# Designing a minibinder against an archaeal TrmB domain protein

Our target was the transcription regulator TrmB N-terminal domain-containing protein, from Archaea.

The target sequence: MYEYKLNLQKVTEQLLKFGLTSNQAKIYIYLGKYGPRSAPEVFKALQLPRTETYFILNVLESRGIVTAELSSPTKYSALPLDQTLSTLVNTEKEKLDTLEQQKKDLIELWDKVPSYVIETNETKTEKMQTIQGNDAYT

The starting binder: NEEEEDELMPIASKASFYLSQILADKEEAKKYDLEGLIKLAERMMKAIEKYVDKDEDFKTLYEKLKEYKEILKKLKAQ

This is the structural model for those sequences.
């Protein structure tokens, strides 16, 4: 019983934790193990739909973990795994930084909404009338 | 022809993907050279049109490029 297929499945599953889809991980690993390949070589080897393969290659290129050489035919290459993992981790760090900024912005906005104004627009009118009467005595 | 198809498919797919990414935010898209993007869509449509009736993937790309071209024309007219 060969262990190679099990280890490939484990690597694929670990890459999902870095934000890749299953098919994105499979294509990345294939390119990383076999070197430069055309899209037909990829979808034939992985038995993936032709259109999905081109879309995923474009996604991986836009994420900066695959490069395309515009030769004839176009060849795709995976960046080394250490560089890819650093890139994927940095993407998650940027998402976290964005959330931290959004948190700060929301807290600031929340603090600008006085509890009295929200709860008491109708009560404020009633309370203002009472206060004006009391001031007349004071 | 098969050799040409293998060369055109990745180019057409990338053009379609590129336009889709730009048009995801239409306000940001207005900052691009809209006429240049329309010409990109038109040139790619012309290059692949002979395969549209024979290959469903090229047909899908052609239709997407046409849709993006029409959206770009509307943005340019604003």
């Amino acid at each position: 019983m060969y262990e190679y297929k099990l280890n490939l499945q484990k690597v694929t599953e670990q890459l999902l934790k870095f934000g890749l889809t299953s098919n994105q991980a499979k294509i990345y690993i294939y390119l990383g193990k076999y070197g430069p390949r055309s899209a037909p070589e990829v979808f034939k080897a992985l038995q993936l739909p032709r259109t999905e393969t081109y879309f995923i290659l474009n996604v991986l290129e836009s994420r900066g973990i695959v490069t395309a050489e515009l030769s004839s035919p176009t060849k795709y290459s995976a960046l080394p795994l250490d560089q890819t993992l650093s890139t994927l981790v940095n993407t998650e760090k940027e998402k976290l930084d964005t959330l931290e900024q959004q948190k700060k912005d929301l807290i600031e906005l929340w603090d600008k909404v006085p509890s009295y104004v929200i709860e008491t627009n109708e009560t404020k009118t009633e309370k203002m009338q009472t206060i004006q009467g009391n001031d007349a005595y004071t | 022809n098969e050799e040409e198809e293998d060369e055109l498919m990745p180019i057409a797919s990338k053009a379609s993907f590129y336009l889709s990414q730009i048009l995801a935010d239409k306000e940001e898209a207005k900052k691009y050279d809209l006429e240049g993007l329309i010409k990109l869509a038109e040139r790619m449509m012309k290059a692949i049109e002979k395969y549209v009736d024979k290959d469903e993937d090229f047909k899908t790309l052609y239709e997407k490029l046409k849709e993006y071209k029409e959206i770009l024309k509307k943005l340019k007219a604003q």

Every structure and every effect on binding described here came from a computational prediction, not a measurement.

## 1. Positions 2, 10, 14 and 74

The first candidate made four replacements in the binder: Glu2→Gln, Pro10→Leu, Lys14→Arg and Lys74→Glu. On the first helix, Pro10 had rested against target Tyr54, and Lys14 had formed a salt bridge with target Glu61. The other two had no lasting contact.

Carrying these replacements, the binder improved in predicted binding over the start and became the best design so far. Leu10 reached target Thr74 and Tyr76 as well as Tyr54, and Arg14 kept the salt bridge. Binder Asp6 gained contact with target Pro40 and a backbone hydrogen bond to Tyr54, while binder Glu7 bonded to the backbone of target Thr74. Leucine plausibly suited both helix and surface better than proline, though this candidate could not apportion the credit.

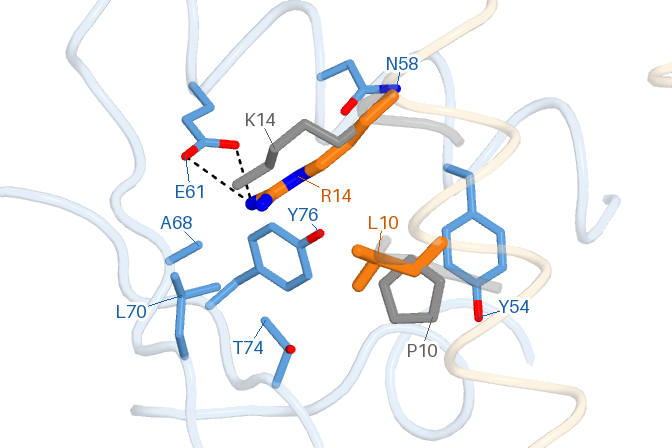
Pro10→Leu and Lys14→Arg near target Tyr54, Glu61, Thr74 and Tyr76, with old side chains gray, new ones orange and target residues blue. Each close-up shows one of several predicted models, with close polar atoms joined by dashes; the discussion ignores those that don't recur across predictions.

## 2. Position 3

Next came Glu3→Ala, near the beginning of the binder's first helix, where the glutamate had hydrogen-bonded to target Ser72.

Predicted affinity after this replacement stood below that of the best design so far, and Glu3 stayed. Alanine made no steady contact. A methyl group cannot accept a hydrogen bond, which probably accounted for the loss.

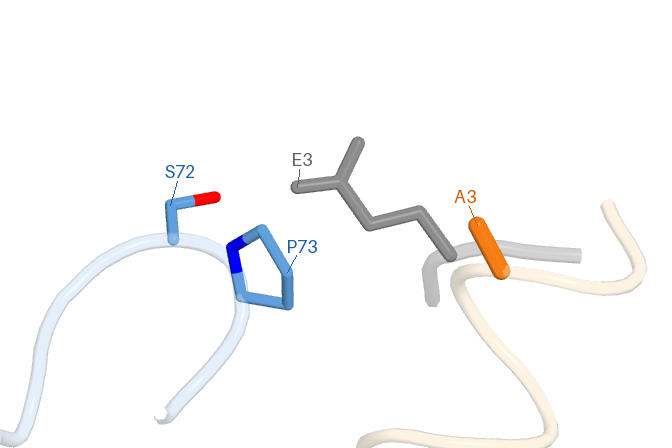
Glu3→Ala beside target Ser72 and Pro73.

## 3. Positions 6, 13, 14 and 55

This candidate combined Asp6→Met, Ser13→Tyr, Arg14→Phe and, in a binder loop, Asp55→Tyr. Asp6 had touched target Pro40 and Tyr54, and Ser13 target Tyr54 and Asn58. Arg14 and Asp55 had formed salt bridges with target Glu61 and Arg50, respectively.

Our calculations indicated that the combination strongly disfavored complex formation, and it was dropped. The binder could no longer be placed reliably. Removing both salt bridges could have done that, as could crowding a tyrosine into a serine's space.

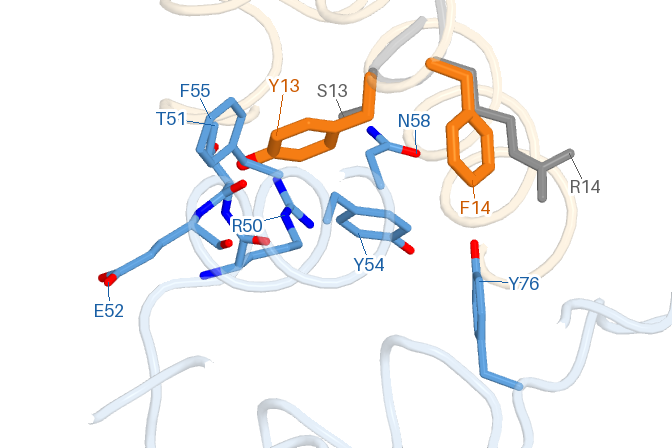
Arg14→Phe and Ser13→Tyr, laid onto the earlier design's pose, near target Arg50, Tyr54, Phe55 and Asn58.

## 4. Position 9

Then we had Met9→Phe, on the binder's first helix. The methionine had been lying against target Tyr54.

So, this candidate versus the best design so far: it was predicted to bind tighter, and Phe9 was carried forward. The ring touched both Arg50 and Tyr54 of the target, although binder Asp6 lost its backbone hydrogen bond to that tyrosine. A flat, rigid aromatic group can sit well against both arginine and tyrosine, and that may have been the advantage.

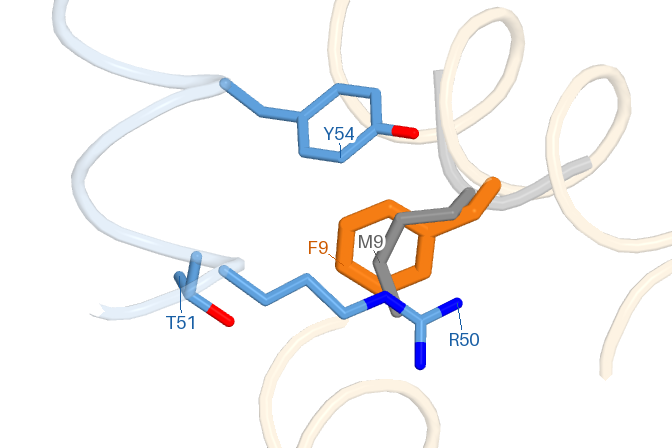
Met9→Phe with target Arg50, Thr51 and Tyr54.

## 5. Positions 6, 9, 10 and 17

Here the binder received Asp6→Ser, Phe9→Met, Leu10→Val and Phe17→Leu. Asp6 had met target Pro40, while Phe9 and Leu10 had gathered around target Tyr54. Farther along the helix, Phe17 had covered target Phe55, Asn58, Val59 and Ser62.

With these replacements, the binder was severely impaired in predicted binding, and none was kept. No dependable arrangement of the complex emerged. Every new side chain was smaller, so the likely trouble was thinner packing all along the helix.

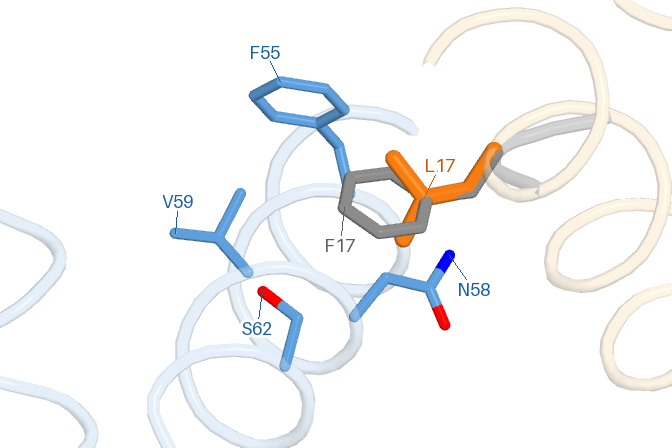
Phe17→Leu, superimposed on the earlier design's pose, with target Phe55, Asn58, Val59 and Ser62.

## 6. Position 11

The replacement Ile11→Gly removed a side chain from the binder's first helix. That isoleucine had made no regular contact with the target.

Computed affinity afterward stood above that of the best design so far, so Gly11 was adopted. Glycine did not engage the target either, and binder Leu10 lost its contact with target Tyr76. The contacts did not explain this gain, and glycine usually makes a helix less stable.

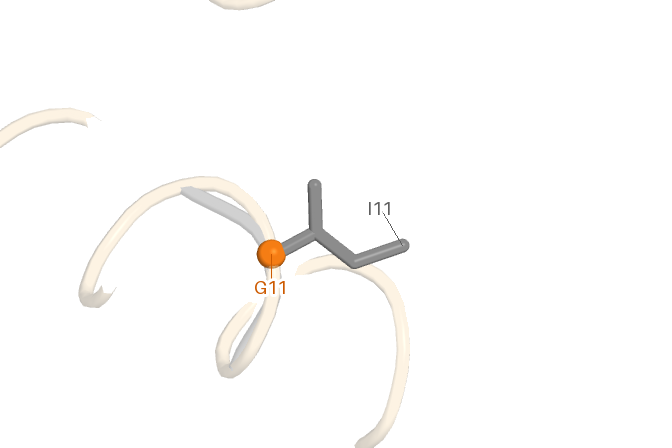
Ile11→Gly, with no target residue close enough to draw.

## 7. Position 19

Leu19→Ile moved the branch point of a side chain later in the same binder helix. The leucine had no steady partner on the target.

Our calculations indicated that this was roughly neutral toward complex formation, and Leu19 remained. Isoleucine also stayed clear of the target. Binder Phe9 lost its contact with target Arg50, apparently at little cost.

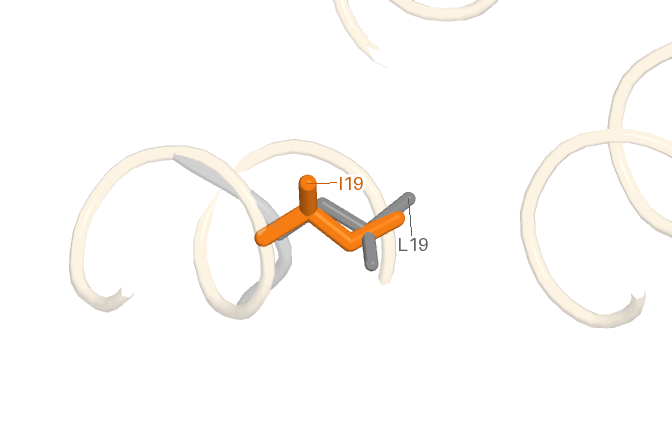
Leu19→Ile, with no target residue within drawing range.

## 8. Position 26

On the binder's second helix, Lys26→Arg changed a residue that had not engaged the target.

So, arginine versus the lysine of the best design so far: the two were predicted to bind about equally, and lysine stayed. Arg26 found no partner either. Keeping the same charge outside the interface presumably changed little for the target.

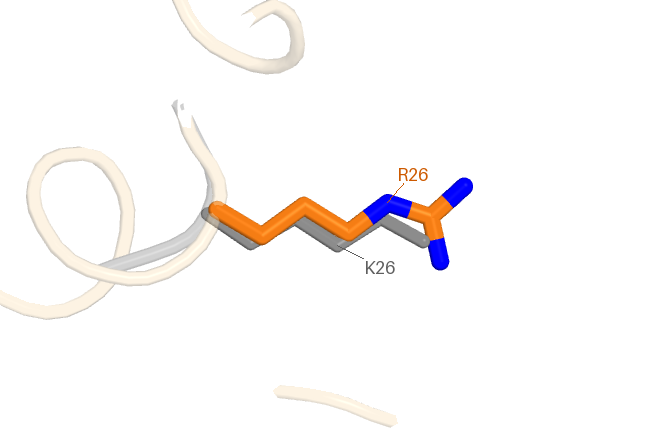
Lys26→Arg, with the target too distant to be drawn.

## 9. Positions 10, 14, 60 and 64

This candidate restored two starting residues, through Leu10→Pro and Arg14→Lys, and added Thr60→Glu and Lys64→Gln on the binder's fourth helix. Leu10 had touched target Tyr54 and Thr74, and Arg14 had paired with target Glu61. The other two had no persistent contacts.

Carrying all four, the binder was greatly impaired in modelled binding and was set aside. Its pose shifted. Pro10 reached only target Tyr54, binder Asp6 left target Pro40, and binder Glu7 lost target Pro73 and its bond to the Thr74 backbone. Lys14 still paired with target Glu61 and added a hydrogen bond to Asn58. Binder Phe9 now met target Thr51, which Glu60 of the binder only grazed. Proline may have distorted the early part of the helix, but it was not tested alone.

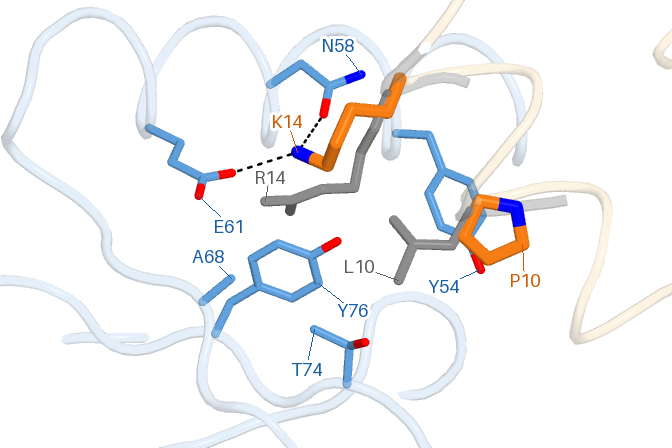
Arg14→Lys and Leu10→Pro near target Tyr54, Asn58, Glu61 and Thr74.

## 10. Position 10

Next was Leu10→Val by itself. The binder's leucine, remember, had leaned on target Tyr54 and Thr74.

Expected affinity with valine stood below that of the best design so far, and leucine was retained. Valine touched the same target residues, so the list of partners did not explain the drop. Being shorter and branched next to the backbone, it may have filled the space less well or been less comfortable in a helix.

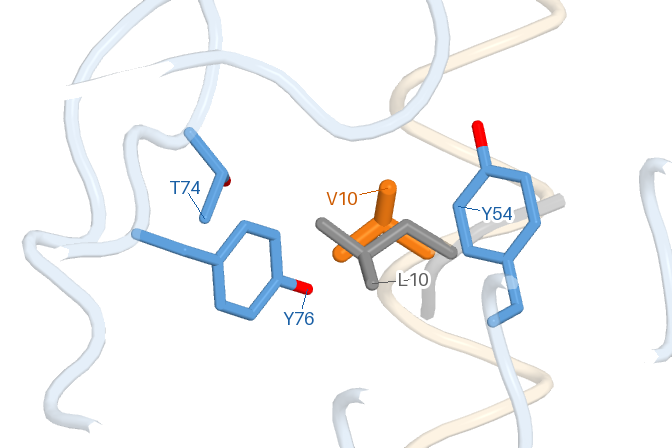
Leu10→Val with target Tyr54, Thr74 and Tyr76.

## 11. Positions 7, 9, 10 and 14

The binder then took Glu7→Gln, Phe9→Leu, Leu10→Ile and Arg14→Met. Glu7 had lain against target Pro73 and Thr74, hydrogen-bonding to the threonine's backbone and side chain. Phe9 and Leu10 had shared target Tyr54, and Arg14 had bridged to target Glu61.

Our calculations indicated that these replacements heavily disfavored complex formation, and they were discarded. The binder's position was too uncertain for us to read contacts. Neutralizing two interface charges while reshaping the hydrophobic residues between them was probably too much at once.

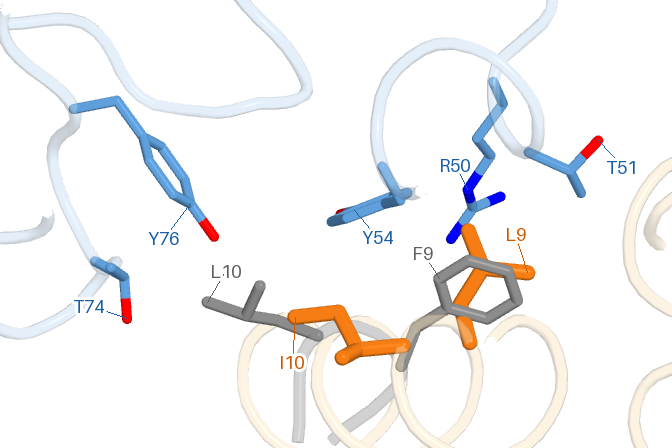
Phe9→Leu and Leu10→Ile near target Arg50, Tyr54, Thr74 and Tyr76.

## 12. Positions 7, 13, 14 and 17

Another combination brought Glu7→Gln, Ser13→Gly, Arg14→Lys and Phe17→Ile to the binder. Glu7 had held the target loop at Pro73 and Thr74. The rest had faced a target helix: Ser13 at its Tyr54 and Asn58, Arg14 at its Glu61, and Phe17 at the patch around its Phe55 and Val59.

So, this candidate versus the best design so far: it was predicted to bind far more weakly, and it went no further. There was no trustworthy docked structure. Losing the serine hydroxyl and the broad phenyl ring may have loosened the hold around target Asn58, though the other replacements could also have mattered.

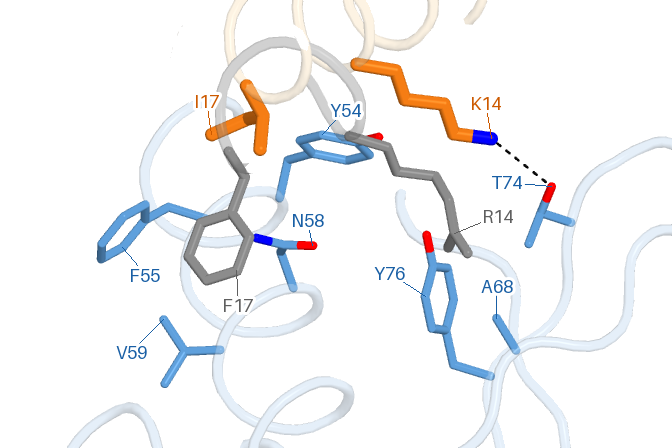
Phe17→Ile and Arg14→Lys near target Tyr54, Phe55, Asn58 and Val59.

## 13. Position 9

Phe9→Met put the starting residue back where the binder's ring had contacted target Arg50 and Tyr54.

Carrying methionine, the binder was impaired in predicted binding relative to the best design so far, and Phe9 stayed. Methionine reached both of the same partners. Binder Asp6 regained its backbone hydrogen bond to target Tyr54, while binder Glu7 lost its packing against target Thr74. Simply reaching the target's arginine thus seemed insufficient, and the ring's shape probably counted.

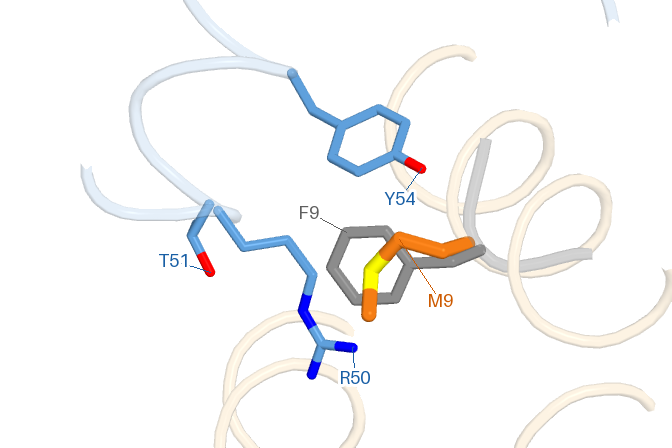
Phe9→Met beside target Arg50, Thr51 and Tyr54.

## 14. Positions 3, 6, 9 and 14

This time the binder's replacements were Glu3→Asn, Asp6→Phe, Phe9→Asn and Arg14→Lys. Glu3 had contacted target Ser72 and Pro73, and Asp6 target Pro40. Phe9 had sat against target Arg50 and Tyr54, with Arg14 opposite target Glu61.

Modelled affinity fell far below that of the best design so far, which was kept. The prediction gave no convincing placement on the target. Putting a bulky ring at a small acidic site, and a polar amide at an aromatic one, plausibly spoiled the fit, but no single cause could be separated out.

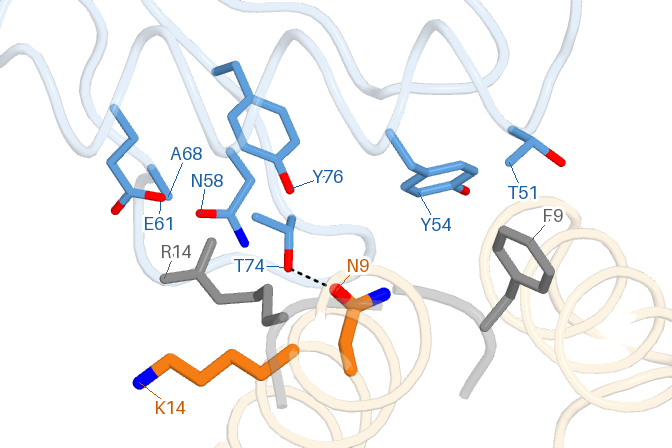
Arg14→Lys and Phe9→Asn near target Thr51, Tyr54, Asn58 and Glu61.

## 15. Position 39

Lys39→Arg took us to the binder's third helix, where the lysine had made no sustained contact with the target.

Our calculations indicated that the replacement was about neutral toward complex formation, and it was not adopted. Arginine likewise remained outside the interface, which probably explained the indifference. Binder Glu7 lost its packing against target Thr74 but kept its hydrogen bonds.

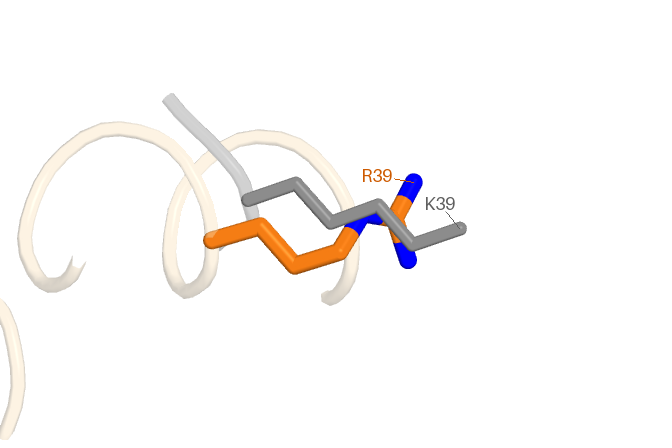
Lys39→Arg, with no target residue near enough to show.

## 16. Position 7

Glu7→Asp kept the charge and shortened the binder's side chain by one carbon. The glutamate had nestled against target Pro73 and Thr74 and hydrogen-bonded to the latter.

So, aspartate versus the best design so far: the candidate was predicted to bind more weakly, and Glu7 remained. Asp7 merely brushed target Ser72, Pro73 and Thr74, without the hydrogen bonds, and binder Asp6 lost touch with target Pro40. The natural inference was that this site needed glutamate's reach.

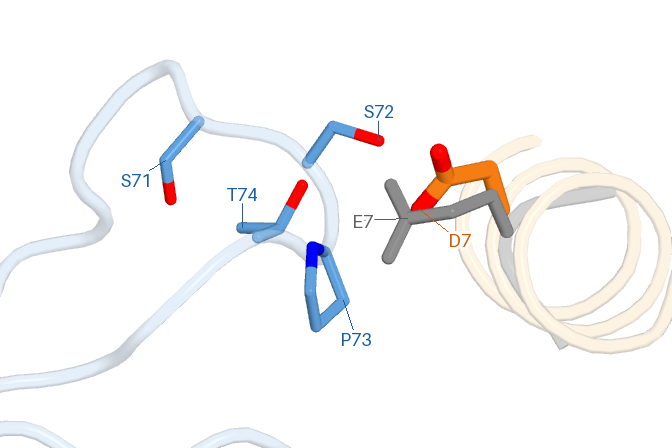
Glu7→Asp beside target Ser71, Ser72, Pro73 and Thr74.

## 17. Position 9

Phe9→Leu placed a branched aliphatic side chain where the binder's aromatic ring had met target Arg50 and Tyr54.

Carrying leucine, the binder was impaired in computed binding, and the best design so far stood. Leu9 kept both partners. Binder Leu10 regained target Tyr76, while binder Glu7 lost its packing against target Thr74. As with methionine, being hydrophobic seemed an incomplete substitute for being aromatic.

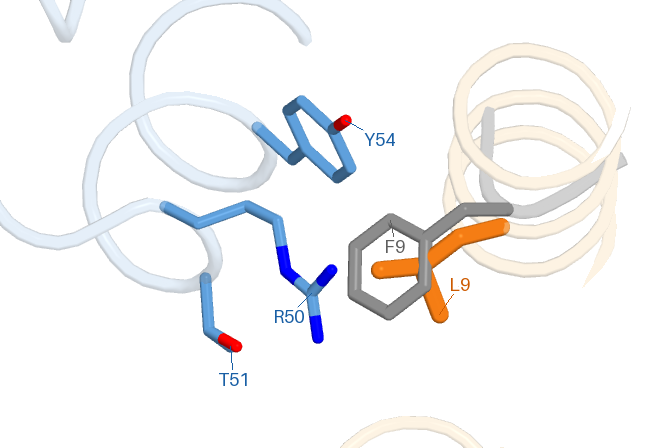
Phe9→Leu with target Arg50, Thr51 and Tyr54.

## What the predictions favored

The best design overall was candidate 6, carrying Glu2→Gln, Met9→Phe, Pro10→Leu, Ile11→Gly, Lys14→Arg and Lys74→Glu. It was predicted to bind far better than the start, with a confidently modelled interface.

Its sequence: NQEEEDELFLGASRASFYLSQILADKEEAKKYDLEGLIKLAERMMKAIEKYVDKDEDFKTLYEKLKEYKEILKELKAQ

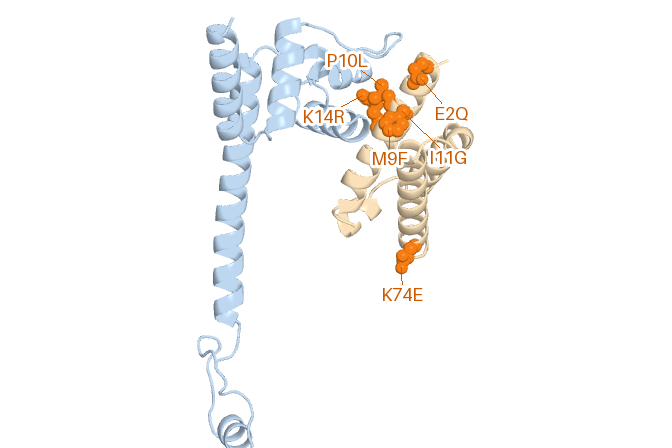
The whole final complex, with the target pale blue, the binder pale orange and side chains that differ from the start as orange spheres.

What, then, did this target want? The predictions favored a binder whose first helix carried most of the interface, with hydrophobic side chains around target Tyr54. At binder position 9, phenylalanine outperformed methionine and leucine, and at position 10, leucine outperformed valine. Toward the target loop from Ser72 to Thr74, they favored long hydrogen-bonding side chains: glutamate over alanine at binder position 3, and over aspartate at position 7. They also preferred glycine to isoleucine at position 11, for no evident reason.

The remaining contacts were never tested singly, so their lessons were less certain. Binder Asp6 met target Pro40, the small Ser13 bonded to target Asn58, Arg14 paired with target Glu61, and Phe17 covered the patch around target Phe55 and Val59. Beyond the first helix, binder Asp55 and Asp57 offered negative charge to target Arg50.

Conservative replacements away from the interface made little predicted difference. What the predictions argued against was shortening the side chains that reached the target, giving up the ring at position 9, and disturbing several of these established contacts at once.